Target, a response regulator receiver domain-containing protein from Citreimonas salinaria: MRNVGTTSVLILDDEVIVALDLAQTVEDAGFSVSGPFHAAAPALQAIEQAPPRAAILDVNLGGQKTSRDVAALLSDMDVPFIFLTGYDVSGSDVLEAFPAVERVSKPVDMVGLIGWVQKTVVR

Starting nanobody, numbered sequentially along the chain: QVQLQESGGGLVQPGGSLRLSCAASGFTSSIIFMRWYRQAPGEEREFVAFIFLSSGRTNYADSVKGRFTISRDNGKNTLYLQMNSLKPEDTAVYFCVANVLDVEPSWGQGTQVTVSS

Modelled complex:
């Protein structure tokens, strides 16, 4: 059952501690979390069952895997999302495929990120 | 690898109908969802429709909703796009796209649809 309201924010980040911190921050702001997920496959399954209202996607998921498939699906569904980027240039092909999508570099400014979520989901 | 071959394009008058087909071969059991995209001359490619192969759940771009229907056959190797009430702005090359997890999507070579009187 959803914990808070009817809206969910999907979180995908392979760094478990980062993903949990993001989830806590989003929940503290009053939104439900889908996930957090650490790999593309479970995120895709969750989206198939119930599309989120917004998503926060790390570009790189480890092992040369990326969030490309999740981003493609959300884009096709008109679900807004934001990319988290590391300090390396890995995943530039994914960012080039989605040039209009907003990007936030790590370490994440949590105040700014929650501002984006509030503007995007509540709007 | 997945190989995709589109067919069924052609010239049609406004208000007409066409049915596009996309035959998938190769590693087709690994496909998680399939899509139709289109590209008009000088334009960026544009999403048209997708279908999840596991559940059959679909979604459509607003510009085609109610006019186009994505579906697949019983054997799950052929994807269809039924296009009704065609308009000149639907003129484009239509691409079939297959997504396999963690692999770059496979694209067909496209089939031309021209809506003109």
């Amino acid at each position: 059952m959803r914990n808070v309201g009817t809206t969910s924010v999907l979180i995908l980040d392979d760094e478990v501690i980062v993903a949990l911190d993001l989830a806590q921050t989003v929940e503290d702001a009053g939104f439900s979390v889908s996930g957090p997920f650490h790999a593309a496959a479970p995120a895709l399954q969750a989206i198939e069952q119930a599309p989120p209202r917004a998503a926060i996607l790390d570009v790189n998921l480890g092992g040369q895997k990326t969030s490309r498939d999740v981003a493609a699906l959300l884009s096709d569904m008109d679900v807004p999302f934001i990319f988290l980027t590391g300090y390396d240039v890995s995943g530039s092909d994914v960012l080039e495929a989605f040039p209009a999508v907003e990007r936030v570099s790590k370490p994440v400014d949590m105040v700014g990120l929650i501002g984006w979520v509030q503007k995007t989901v509540v709007r | 690898q997945v190989q995709l071959q589109e067919s069924g394009g052609g010239l049609v008058q406004p208000g007409g109908s066409l049915r596009l087909s996309c035959a998938a071969s190769g590693f087709t059991s690994s496909i998680i969802f399939m899509r139709w995209y289109r590209q008009a001359p000088g334009e960026e490619r544009e999403f048209v429709a997708f279908i999840f192969l596991s559940s059959g759940r679909t979604n459509y771009a607003d510009s085609v909703k109610g006019r186009f229907t994505i579906s697949r056959d019983n054997g799950k190797n052929t994807l269809y796009l039924q296009m009704n009430s065609l308009k000149p702005e639907d003129t484009a090359v239509y691409f079939c796209v297959a997504n396999v997890l963690d692999v770059e999507p496979s694209w067909g070579q496209g089939t031309q649809v021209t809506v003109s009187s």

All structures were modelled, and each mutation's effect on binding was computed rather than measured.

## Variant 1: D102R

Binder Asp102, in CDR3, packed against target Lys65 and made a backbone hydrogen bond to Asp69, despite their like charges. Arginine here was expected to reduce affinity sharply. No reliable pose emerged, suggesting that fit mattered more than matching Asp69's charge; nearby Lys65 may also have repelled the arginine.

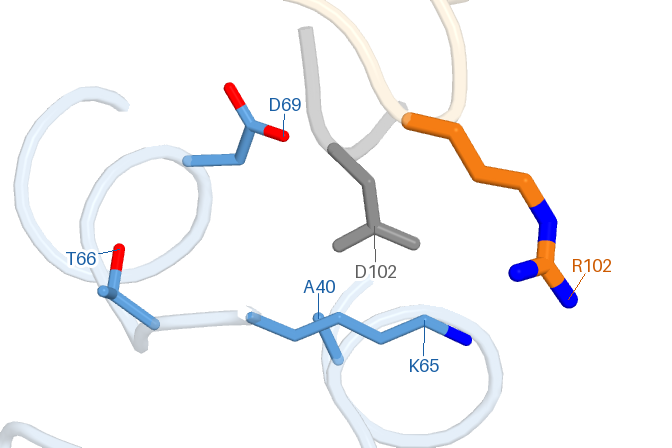
D102R overlaid on the earlier pose, with the old side chain gray, the new one orange, and target Ala40, Lys65, Thr66 and Asp69 blue. Here and below, any dashes link polar atoms that lie close in one sampled model; the text counts only contacts that most of the models share.

## Variant 2: R57K/N59F

In CDR2, Arg57 hydrogen-bonded to the target backbone at Glu48 and Gln49, and Asn59 at Asp76. The pair of mutations was expected to enhance affinity and was carried forward. Lys57 kept only the Glu48 bond, and binder Ser55 lost some contact with Glu48, but Phe59 packed on Asp76 and Met77. Nonpolar packing may have helped, though neither mutation could be credited separately.

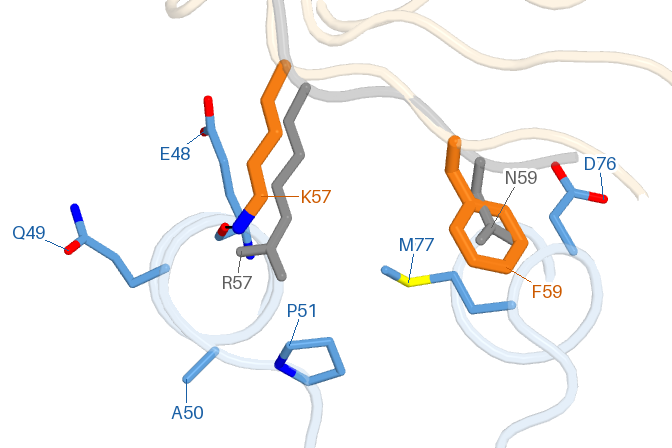
R57K/N59F beside target Glu48, Gln49, Asp76 and Met77.

## Variant 3: V100Y

Val100 in CDR3 only grazed target Asp69. With tyrosine, expected affinity fell below that of the best design so far. The ring added no real contact. Binder Leu101 gained packing on target Ala41, but binder Asn99 lost its hydrogen bond to Asp69, possibly the costlier change.

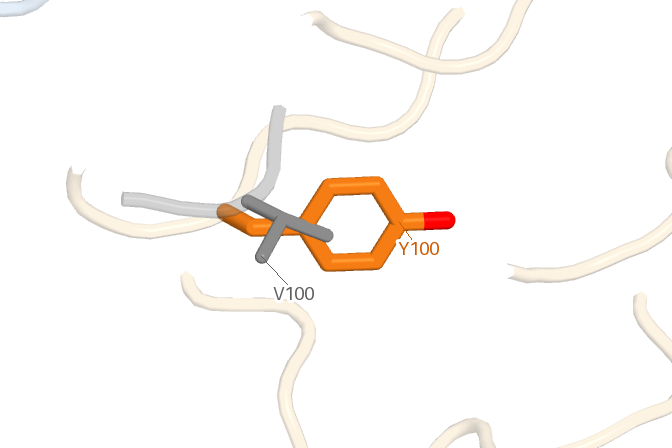
V100Y, with no target residue near enough to draw.

## Variant 4: I32V/D102T

Ile32 in CDR1 brushed target Leu44, while Asp102 lay against Lys65 and Asp69. A large reduction in affinity was expected, and the complex could not be modelled confidently. Removing Asp102 again was a plausible cause, but the shorter valine could have contributed.

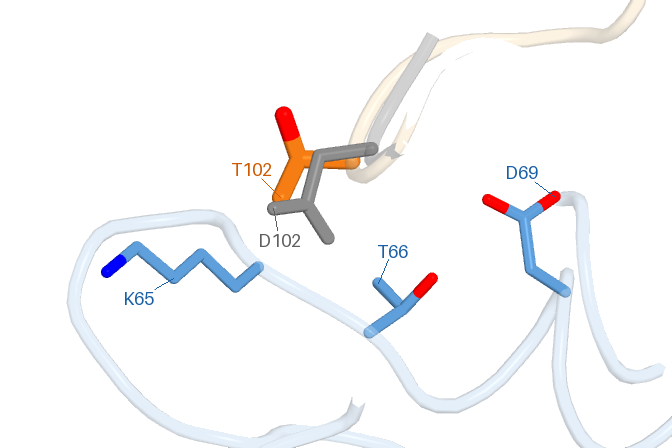
D102T near target Lys65, Thr66 and Asp69.

## Variant 5: F52I

Phe52 in CDR2 rested on target Glu48 and Leu73. Isoleucine was expected to reduce affinity. It reached Glu48 but not Leu73, and binder Ser54 lost its hydrogen bond to Glu48. The broad ring probably spanned these two helices better than a short, branched side chain.

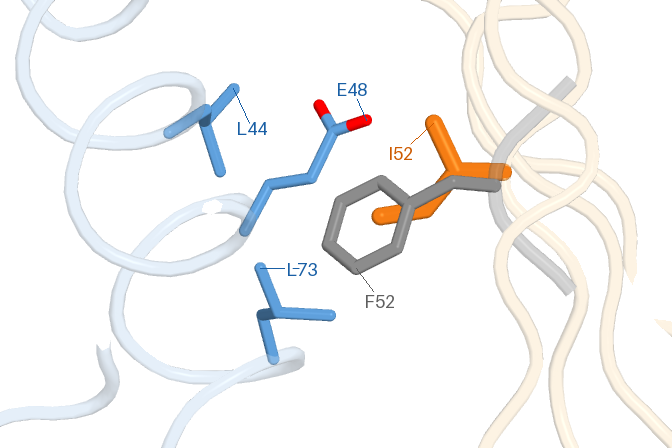
F52I among target Leu44, Glu48 and Leu73.

## Variant 6: E104R

Glu104 in CDR3 formed a salt bridge with target Arg68 and sat near the like-charged Asp93. Reversing its charge left expected affinity about the same, and the mutation was not kept. Arg104 packed and formed a salt bridge with Asp93 but now faced Arg68, apparently trading one attraction and repulsion for another.

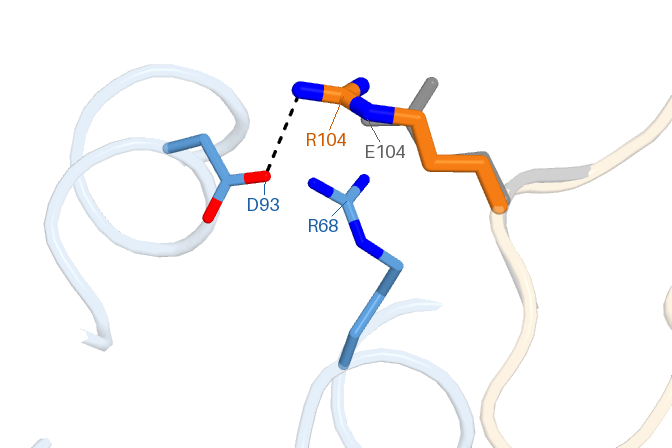
E104R with target Arg68 and Asp93.

## Variant 7: F33Y/L101A

Phe33 in CDR1 lightly touched target Leu44, Asp69 and Leu73; Leu101 in CDR3 skimmed Ala40, Ala41, Leu44 and Asp69. Together, the mutations were expected to reduce affinity. Tyr33 packed on Leu73 and Asp76 and hydrogen-bonded to the latter, while Ala101 only grazed Asp69. The pose shifted, adding CDR2 contacts but breaking the hydrogen bonds from binder Tyr37 to Asp76 and Asn99 to Asp69, along with Phe47's packing on Asp76. Those losses likely outweighed the gains.

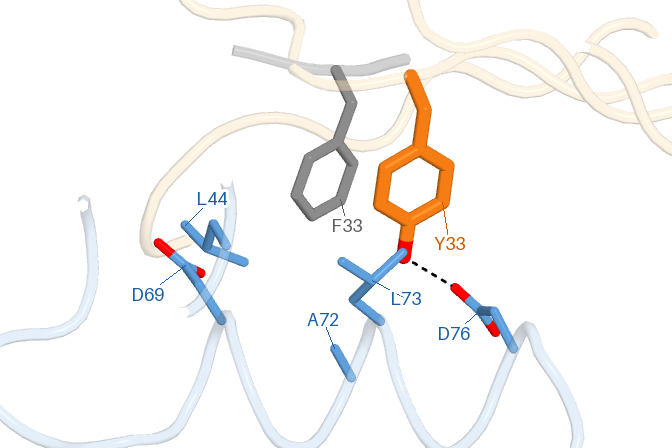
F33Y near target Leu44, Asp69, Leu73 and Asp76.

## Variant 8: N99D

Asn99 in CDR3 hydrogen-bonded to target Asp69. Expected affinity dropped with aspartate. The bond disappeared and negative charges now faced each other, so the neutral amide's ability to donate a hydrogen bond probably mattered.

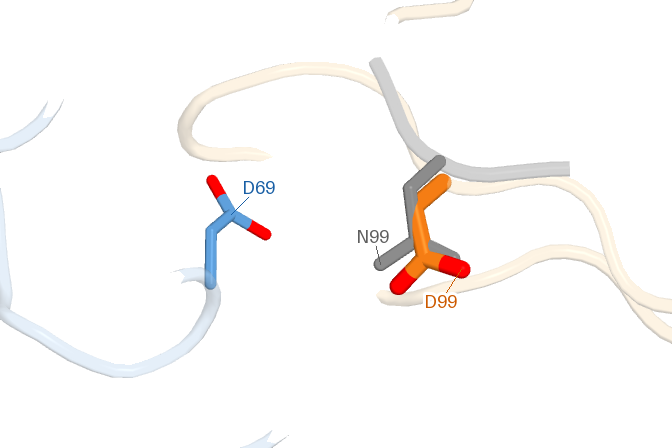
N99D beside target Asp69.

## Variant 9: F52H

The binder's Phe52 spanned target Glu48 and Leu73. Histidine was expected to reduce affinity greatly and gave no dependable pose. Taken with F52I, this suggested that neither a smaller polar ring nor hydrophobicity alone sufficed.

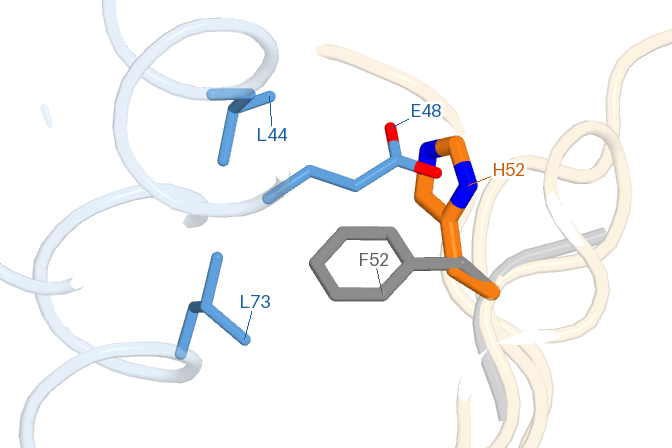
F52H overlaid on the earlier pose, near target Leu44, Glu48 and Leu73.

## Variant 10: F50L

Phe50 in CDR2 packed against target Leu73. Leucine was expected to enhance affinity, making this the best design so far. It retained the Leu73 contact, and binder Phe52 gained packing on target Met77. The smaller side chain may have let its neighbour settle closer.

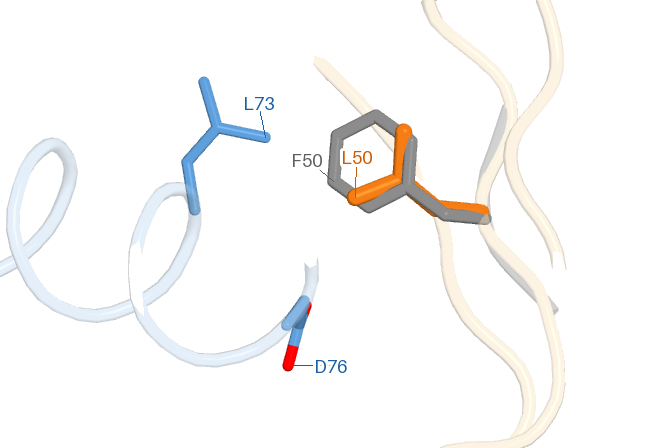
F50L beside target Leu73 and Asp76.

## Variant 11: R35N/S55R

Arg35 in CDR1 formed a salt bridge with target Asp76, and Ser55 in CDR2 hydrogen-bonded to Glu48. Expected affinity fell steeply, and no trustworthy pose was found. Asparagine could not supply the salt bridge, and arginine may have been too bulky for serine's place; their effects could not be separated.

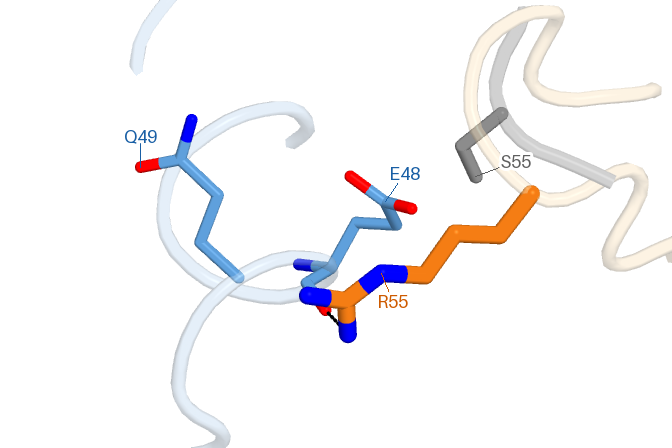
S55R near target Glu48 and Gln49.

## Variant 12: F33P

The binder's Phe33 now packed on target Leu73. Proline brought an expected enhancement in affinity and was retained. It still contacted Leu73, and binder Ile31 gained packing on target Ala41, Leu44 and Gln45, although Leu50 lost its packing on Leu73 and Phe52 on Met77. The compact, rigid residue may have brought CDR1 closer to the Ala41 helix.

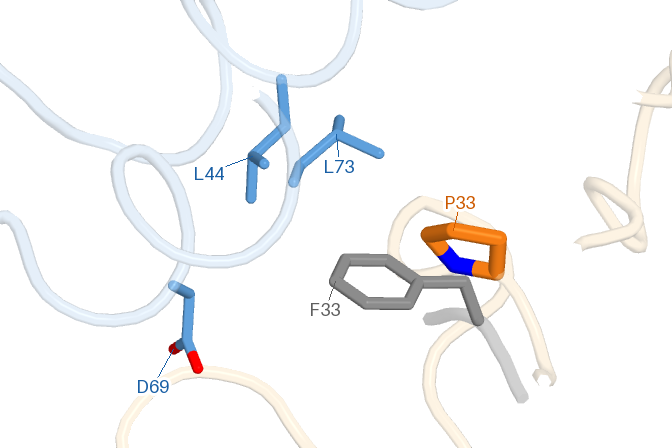
F33P among target Leu44, Asp69 and Leu73.

## Variant 13: R35P

Binder Arg35 was paired with target Asp76. Proline here was expected to reduce affinity severely, and the pose was uncertain. It removed the salt bridge and may also have distorted the underlying strand.

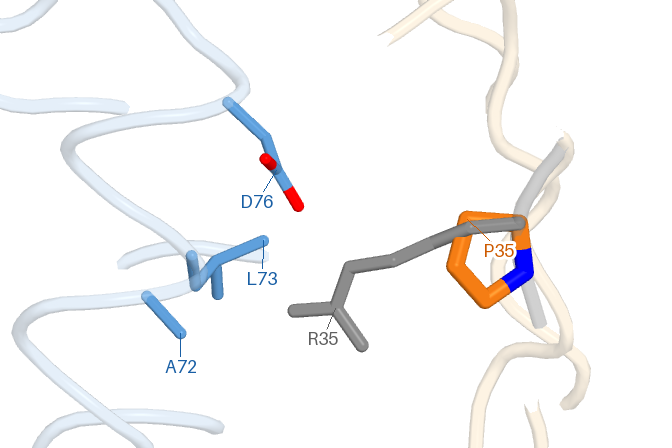
R35P overlaid on the earlier pose, near target Ala72, Leu73 and Asp76.

## Variant 14: P33Y/F59N

Binder Pro33 packed on target Leu73, and Phe59 on Met77. Compared with the best design so far, expected affinity was much lower. Both replacements kept those contacts, and binder Asp102 gained a salt bridge with target Lys65, but Ile31 lost its packing on Ala41, Leu44 and Gln45. A bulky ring at position 33 may have held CDR1 away.

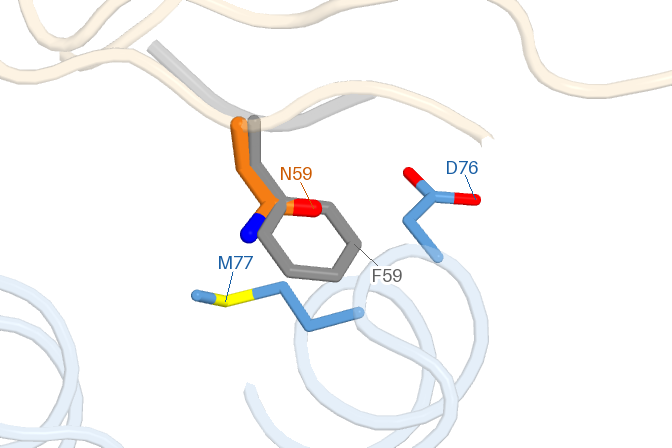
F59N near target Asp76 and Met77.

## Variant 15: R35F/D102H

Binder Arg35 engaged target Asp76, while Asp102 met Lys65 and Asp69. Replacing both was expected to reduce affinity drastically, and no convincing pose resulted. Each position had already proved sensitive alone, so either mutation might have been responsible.

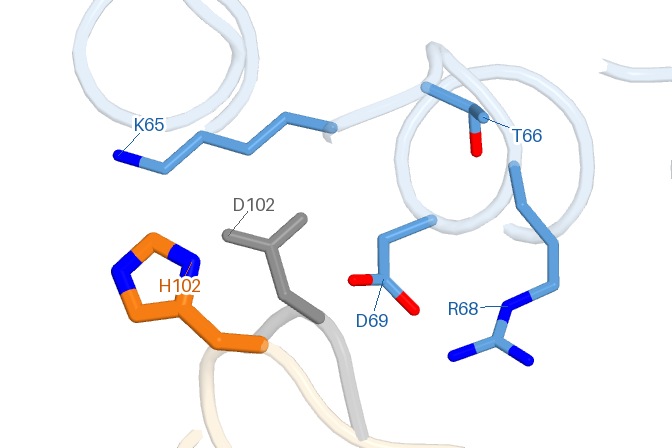
D102H overlaid on the earlier pose, near target Lys65, Thr66, Arg68 and Asp69.

## Variant 16: R35F/F59L

Binder Arg35 held the salt bridge to target Asp76, and Phe59 lay on Met77. A steep reduction in affinity was expected, again without a reliable pose. Loss of the salt bridge fitted every variant at position 35, though leucine's share remained unknown.

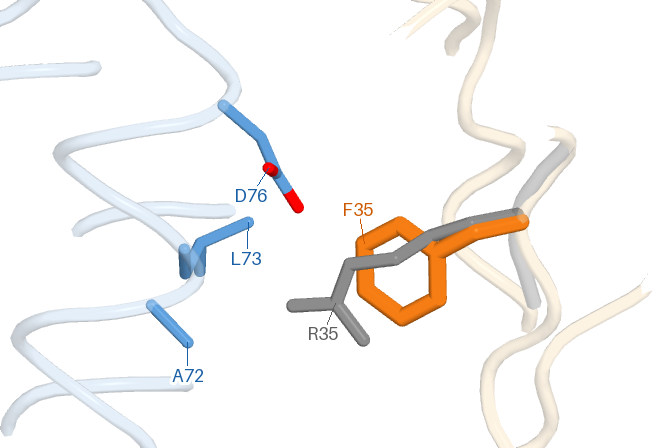
R35F overlaid on the earlier pose, near target Ala72, Leu73 and Asp76.

## Variant 17: F59N

Binder Phe59 rested against target Met77. Restoring asparagine alone was expected to leave affinity essentially unchanged, and phenylalanine stayed. Asn59 also packed on Met77, so the ring seemed dispensable in this design. That pointed to P33Y as the main liability in variant 14.

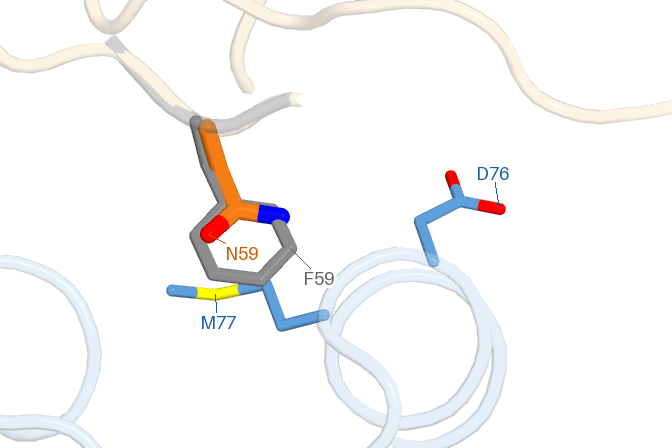
F59N beside target Asp76 and Met77.

## Variant 18: L50Y/E104Q

Binder Leu50 had only faint contact with target Leu73, Asp76 and Met77, as did Glu104 with Arg68. The combination was expected to reduce affinity markedly. The pose moved, placing Tyr50 on target Leu20 and Gln24, outside the previous site, while Gln104 made no lasting contact. Since position 104 had tolerated charge reversal, crowding by tyrosine was the likelier, though unisolated, cause.

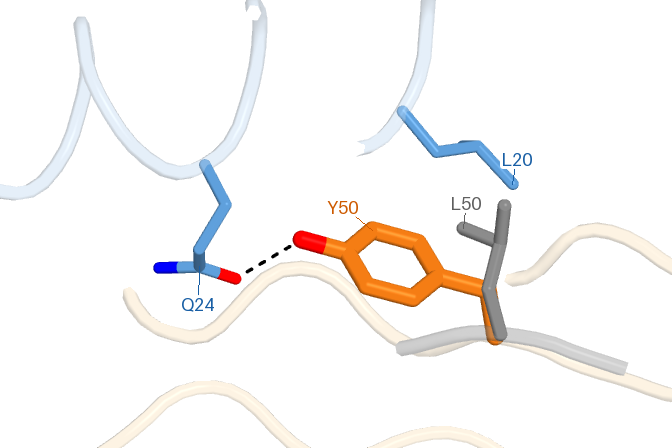
L50Y near target Leu20 and Gln24, with the old binder overlaid on the new pose.

## Final design

The best design overall was variant 12, carrying F33P/F50L/R57K/N59F. Its interface was modelled confidently, and its expected affinity was far above the starting nanobody's.

Final sequence: QVQLQESGGGLVQPGGSLRLSCAASGFTSSIIPMRWYRQAPGEEREFVALIFLSSGKTFYADSVKGRFTISRDNGKNTLYLQMNSLKPEDTAVYFCVANVLDVEPSWGQGTQVTVSS

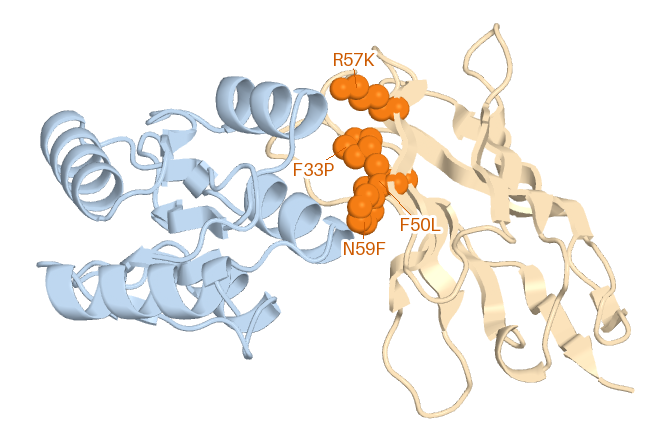
The final complex, with the target pale blue, the binder pale orange and the mutated side chains as orange spheres.

## What the target wants

The predictions favored nonpolar packing around target Leu73, flanked by polar partners for its acidic residues. Target Asp76 took a salt bridge from binder Arg35, supported by framework Tyr37 and Phe47. Target Glu48 took hydrogen bonds from Ser54 and Ser55, with Lys57 reaching the adjacent backbone. Target Asp69 suited a neutral donor at binder position 99, and aspartate was favored at 102, beside Lys65.

On the nonpolar surface, the models preferred phenylalanine at binder position 52, but smaller residues nearby: leucine at 50 and proline at 33, the latter accompanied by Ile31 packing on the Ala41 helix. Positions 59 and 104 tolerated the single mutations tried.

The predictions argued against replacing binder Arg35, Phe52 or Asp102, putting a negative charge at 99, or introducing tyrosine at 33, 100 and probably 50.